# Side-chain replacements in a minibinder against a DUF3168 protein

The binder covers a patch of helix, strand and loop on a DUF3168 domain-containing protein from Bacillota. On this surface, an exposed leucine and phenylalanine sit among polar and charged residues.

Target sequence: MIEVIIKNYLDSHLDVPSFLERPEKPPKQYILIEKTGSSKNDHINSATLAFQSYAESLFEAATLNEKLKNALEELIYEANVSKAKLNTDYNFTDPETKEYRYQAVYDFTF

The 87-residue minibinder faces the patch with its first two helices.

Starting binder sequence: NLIVENYETAQKNVKEILKRIKKIYGKLSPEEQEEFRDTFKDFAKTYVKYEKYLKDKNSPKHKEAAKKLTKGMKKVARVLDKLEKAQ

Folding the sequences together gives this model.
Amino acid sequence: MIEVIIKNYLDSHLDVPSFLERPEKPPKQYILIEKTGSSKNDHINSATLAFQSYAESLFEAATLNEKLKNALEELIYEANVSKAKLNTDYNFTDPETKEYRYQAVYDFTF
Amino acid sequence: NLIVENYETAQKNVKEILKRIKKIYGKLSPEEQEEFRDTFKDFAKTYVKYEKYLKDKNSPKHKEAAKKLTKGMKKVARVLDKLEKAQ
């Protein structure tokens, strides 16, 4: 549910498509959204989502990741989402596959 | 030339940096790869903030954008120089 809300938000604010599952024929640039955990404590919902920014160059992946983070910062001011905690995962991306990625992990409270 | 005078120069400089890092990236330790990726991410943040002003030669912020991006590009180049020497 929360991942669908966030997907729809990103699709309306970014020029790059986002997906909840890796597409079979991915576009040259895309965002993959993965929910890695969720909980509910005392009427407070929490979820951890990983956002992977994929592109054909390291620069394009890096700039997409920054645009993604900028968009998510505005989400937490406009919705019942109160927290984002950024972690950067330094996954090695083989340059020969032409898929470079950066990852931003966010914790949401809603 | 790492000076960023306009949008075309910025794109040329980025392409040259990407060629340089590609030659050595596989030889870098995980810690060295992380250092470059973090430095490049910081540059990307500046680039995303100032790109629109660099594209518009008539923007009152055009010179500021060029200055900020030149500073960021020089930082990336210094890290890249260090990593190349260590190989």

All structures and binding effects described here are computed predictions, not laboratory measurements. Each step is compared with the parent sequence, meaning the best design so far, and every replacement is in the binder.

## Y to V at position 25 and Q to Y at position 33

Neither Y25 in helix 1 nor Q33 in helix 2 touches the target consistently. Replacing both is predicted to weaken binding greatly. The variant cannot be placed reliably on the target, and neither replacement can be blamed alone.

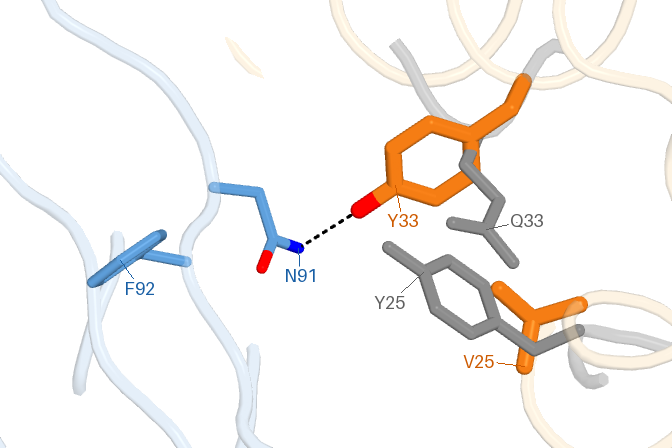
Y to V at position 25 and Q to Y at position 33, with old side chains gray, new ones orange, and target N91 and F92 blue. Throughout, dashed lines are the polar contacts of just the one model drawn; the text counts only contacts that most of the models share.

## Y to A at position 25

This step changes only Y25, which lacks a steady partner. Binding is predicted to weaken. The binder's placement is again uncertain, and the contacts do not explain the loss.

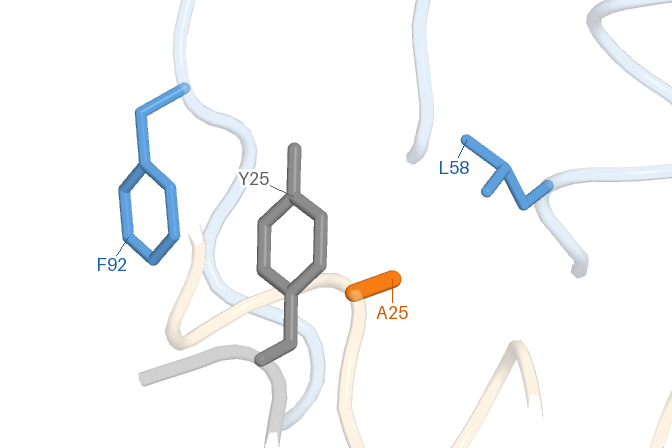
Y to A at position 25, overlaid on the parent's pose near target L58 and F92.

## L to F at position 18

L18 in helix 1 rests against target F59. Phenylalanine here is predicted to weaken binding sharply. No dependable bound arrangement emerges, perhaps because the larger ring crowds F59.

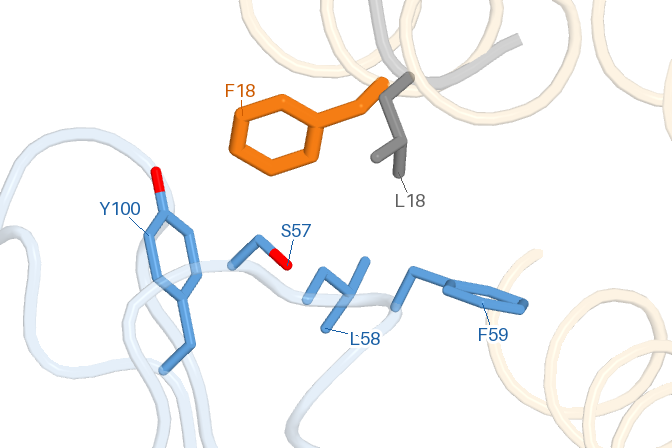
L to F at position 18, with target S57, L58, F59 and Y100.

## R to G at position 37

R37 in helix 2 lies against target Y90 and N91 and hydrogen-bonds to the N91 backbone, while its own backbone bonds to target Y102. Glycine is predicted to strengthen binding and enters the parent sequence. The Y102 bond survives, and binder Y25 now reaches target T93. Removing the long side chain may let the helix settle more comfortably.

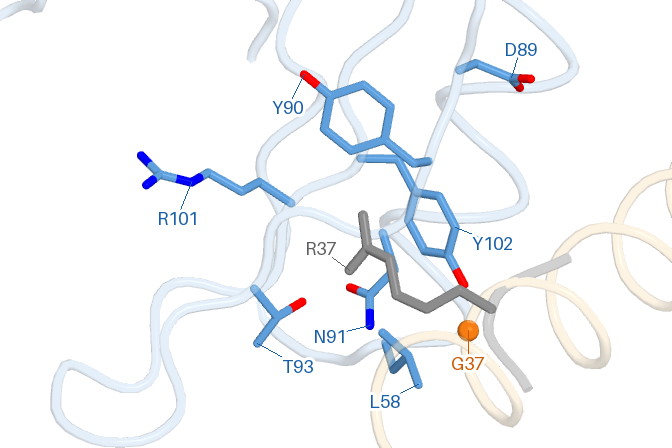
R to G at position 37, with target Y90, N91, T93 and Y102.

## V to Y at position 48

V48 in helix 2 nestles among target T63, E66 and K67. With tyrosine, predicted binding is much weaker. The complex has no trustworthy pose, suggesting that a site suited to compact valine cannot accommodate a long aromatic group.

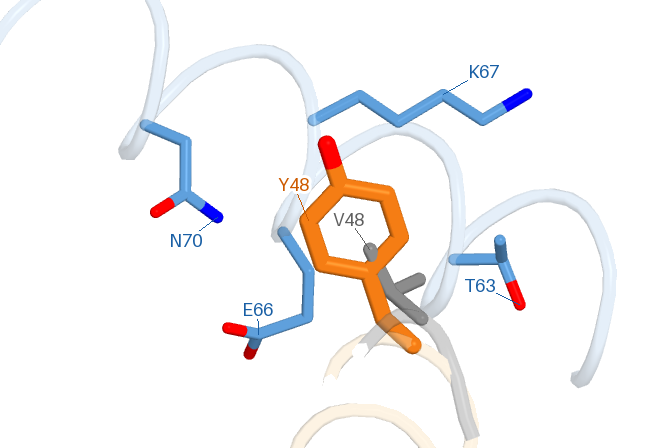
V to Y at position 48, with target T63, E66, K67 and N70.

## Y to M at position 47

Y47 in helix 2 leans on target F59. The replacement is predicted to weaken binding. Methionine still touches F59, but binder A44 loses contact with target T63. A flexible chain may brace this region less well than a ring.

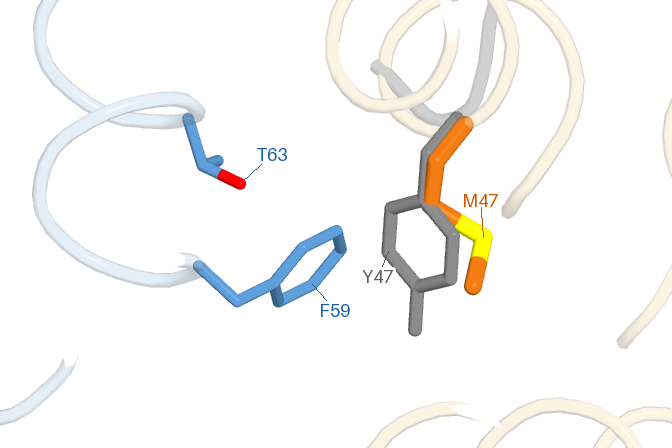
Y to M at position 47, with target F59 and T63.

## K to E at position 41

K41 in helix 2 lies against target D89, forming a salt bridge and a hydrogen bond to its backbone. Reversing the charge is predicted to weaken binding. E41 sits near the similarly negative target E66, and the binder shifts: its L18 moves from target F59 to L58, and its Y25 leaves target N91 and T93 for Y90. Trading attraction for repulsion is the likely cause.

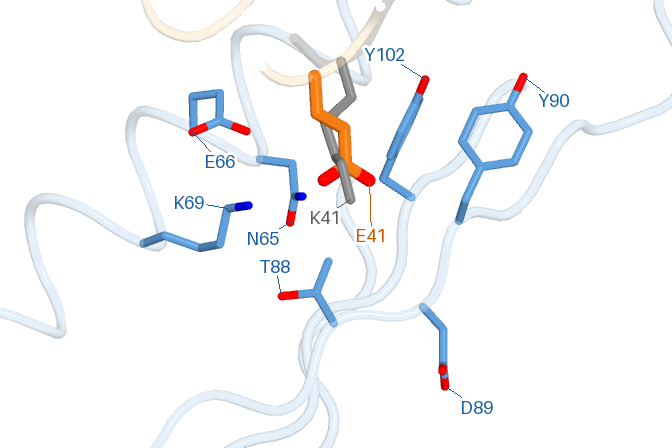
K to E at position 41, with target E66, K69, D89 and Y90.

## F to Y at position 40

F40 in helix 2 presses on target L58 and F59. Adding a hydroxyl is predicted to weaken binding severely. Tyrosine keeps both partners, so contacts alone offer no explanation. The hydroxyl may lack room, or shed its water without gaining a hydrogen bond.

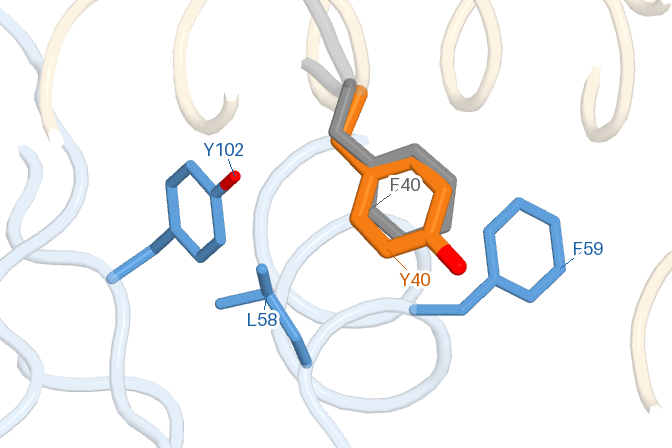
F to Y at position 40, with target L58, F59 and Y102.

## V to R at position 14 and L to F at position 18

V14 and L18 both meet target F59 from helix 1. Together, the replacements are predicted to weaken binding. Both new residues still reach F59. Excess bulk would fit the earlier result at position 18, but arginine's own effect is not isolated.

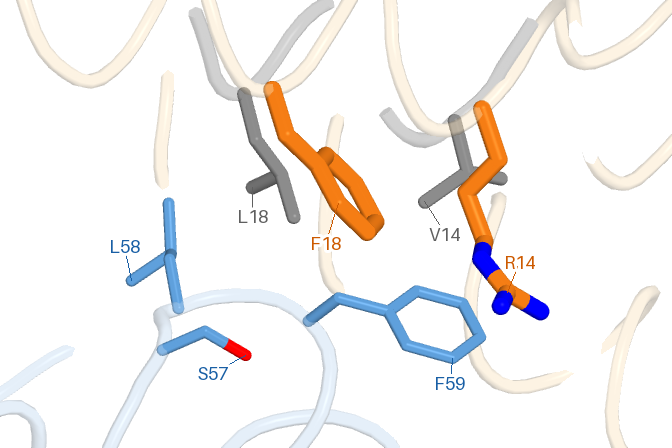
V to R at position 14 and L to F at position 18, with target S57, L58 and F59.

## G to E at position 37

G37 hydrogen-bonds through its backbone to target Y102. Predicted binding weakens with glutamate. E37 bonds to target N91 and Y102, yet binder Y25 loses target N91 and T93, and binder F36 loses target L58. Like arginine, glutamate seems to make its own contacts at its neighbours' expense.

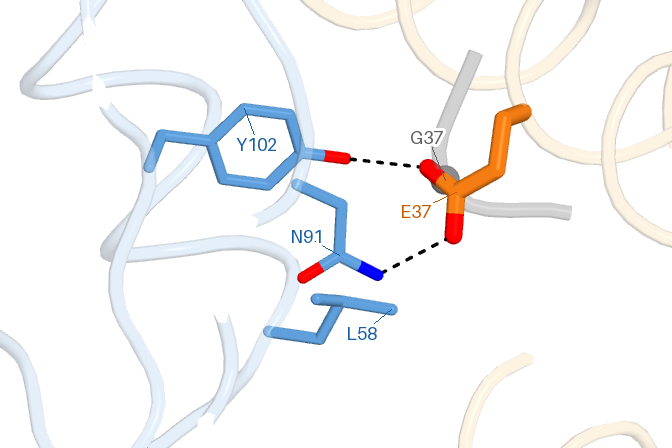
G to E at position 37, with target L58, N91 and Y102.

## V to I at position 14 and L to D at position 18

V14 and L18 both meet target F59 in the parent sequence. This pair of replacements is predicted to strengthen binding greatly, and both are carried forward. I14 keeps the F59 contact, while D18 hydrogen-bonds to target S57 and the F59 backbone. Binder I21 gains target L58, and binder K22 engages target S57 and the E56 backbone.

Aspartate often accepts hydrogen bonds at the start of a helix, where backbone NH groups are exposed, and target F59 occupies such a place. That may explain the gain, although the two replacements cannot be credited separately.

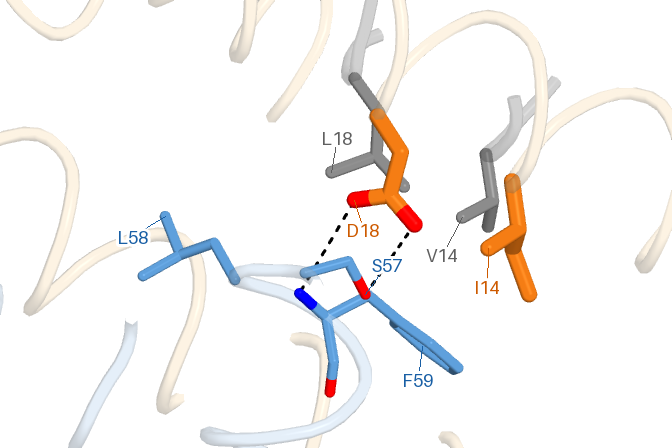
V to I at position 14 and L to D at position 18, with target S57, L58 and F59.

## K to R at position 41

K41 pairs with target D89 and touches target Y102. Arginine leaves predicted binding about the same, so lysine stays. The salt bridge, the bond to the D89 backbone and the Y102 contact persist, suggesting that either positive side chain serves.

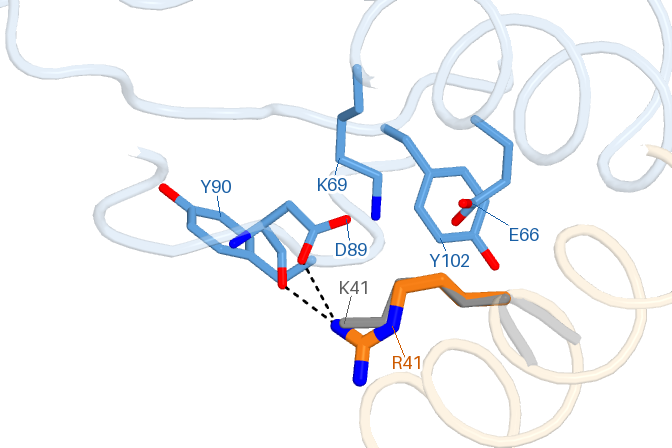
K to R at position 41, with target E66, D89 and Y102.

## G to Y at position 26

G26 in helix 1 only grazes target P95. Predicted binding is essentially unchanged with tyrosine, and glycine is retained. The ring contacts target T93, P95 and K98 and bonds to the K98 backbone, but binder D18, K22 and Q33 each lose an interaction. Gains and losses plausibly cancel.

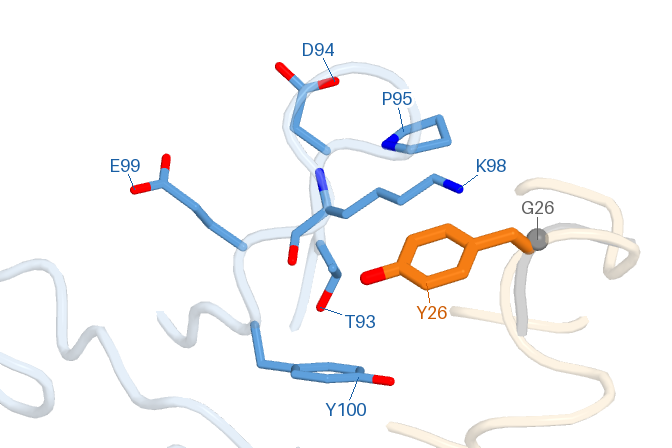
G to Y at position 26, with target T93, P95 and K98.

## F to V at position 40

F40 still presses on target L58 and F59. Valine is predicted to strengthen binding and joins the parent sequence. It keeps both partners, although binder D18 loses its bond to the F59 backbone and binder A44 loses target T63. The contacts do not explain the gain, but alongside the tyrosine result, it suggests a tight, nonpolar site.

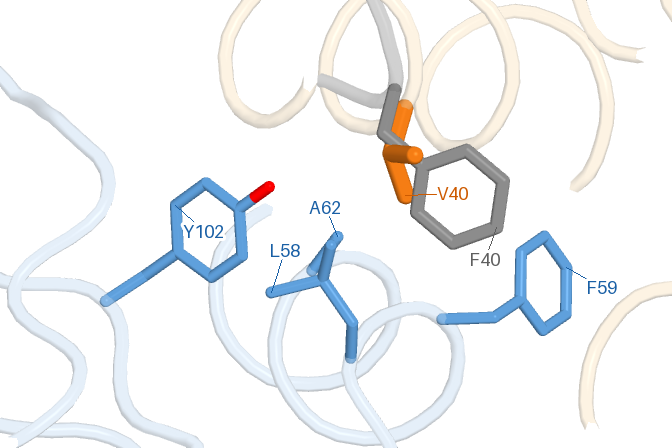
F to V at position 40, with target L58, F59 and A62.

## Y to G at position 25

Y25 now rests on target L58, T93 and Y100 and hydrogen-bonds to target N91. Removing its side chain makes little difference to predicted binding, and tyrosine stays. Glycine merely brushes target P95. Since alanine was unfavorable earlier, the intervening replacements may have made this position less important.

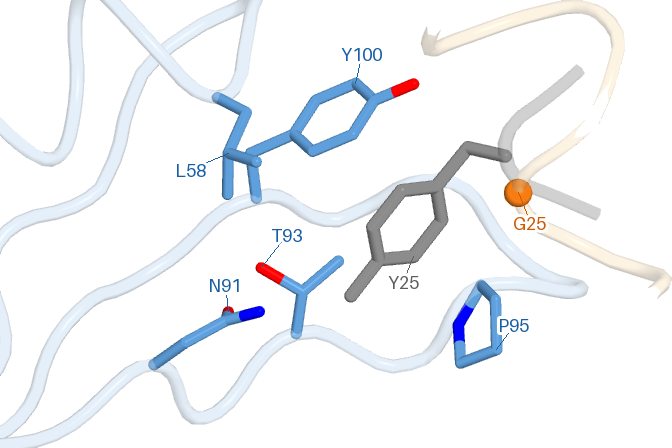
Y to G at position 25, with target L58, N91, T93, P95 and Y100.

## K to Y at position 45

K45 in helix 2 lies alongside target E66. Predicted binding holds roughly level with tyrosine, so the parent sequence is kept. The ring also touches E66, suggesting that this contact does not depend on charge.

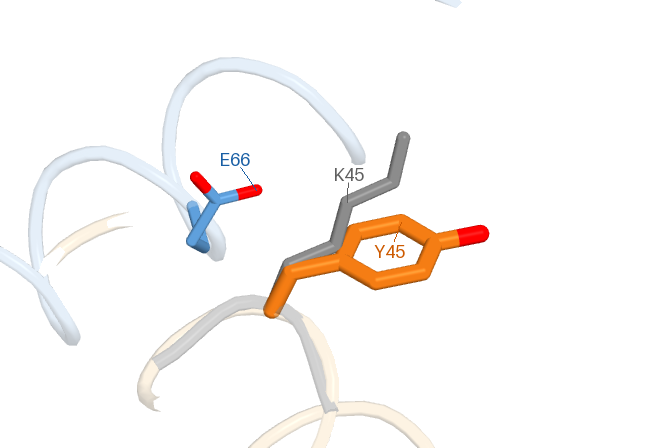
K to Y at position 45, with target E66.

## What the target wants from a binder

The best design carries I14, D18, G37 and V40. Together, these replacements are predicted to strengthen binding greatly over the start, with a confidently modelled interface.

Final binder sequence: NLIVENYETAQKNIKEIDKRIKKIYGKLSPEEQEEFGDTVKDFAKTYVKYEKYLKDKNSPKHKEAAKKLTKGMKKVARVLDKLEKAQ

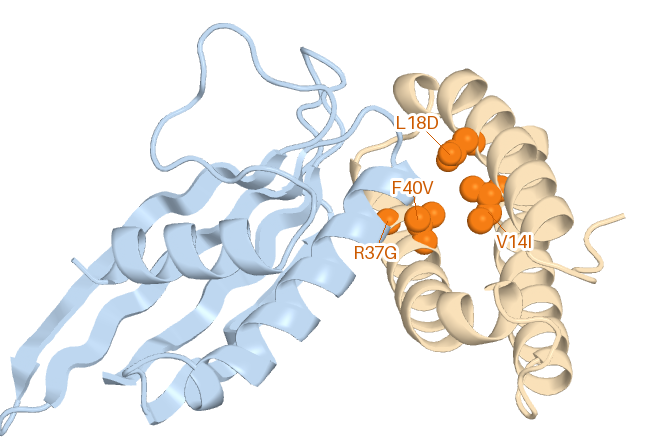
The whole final complex, with the target pale blue, the binder pale orange and side chains that differ from the start as orange spheres.

The predictions favor a nonpolar cover over target L58 and F59, supplied by binder I14, I21, F36, V40, F43 and Y47. Valine suits position 40, while position 47 prefers its ring to methionine. Around this core, they favor aspartate at 18 facing target S57 (tested only with I14), a positive residue at 41 facing target D89, glycine at 37 and compact valine at 48. Positions 25, 26 and 45 tolerate the replacements tried in the later parents.

The predictions disfavor added aromatic bulk at 18 or 48, tyrosine at 40, long side chains at 37 and a negative charge at 41.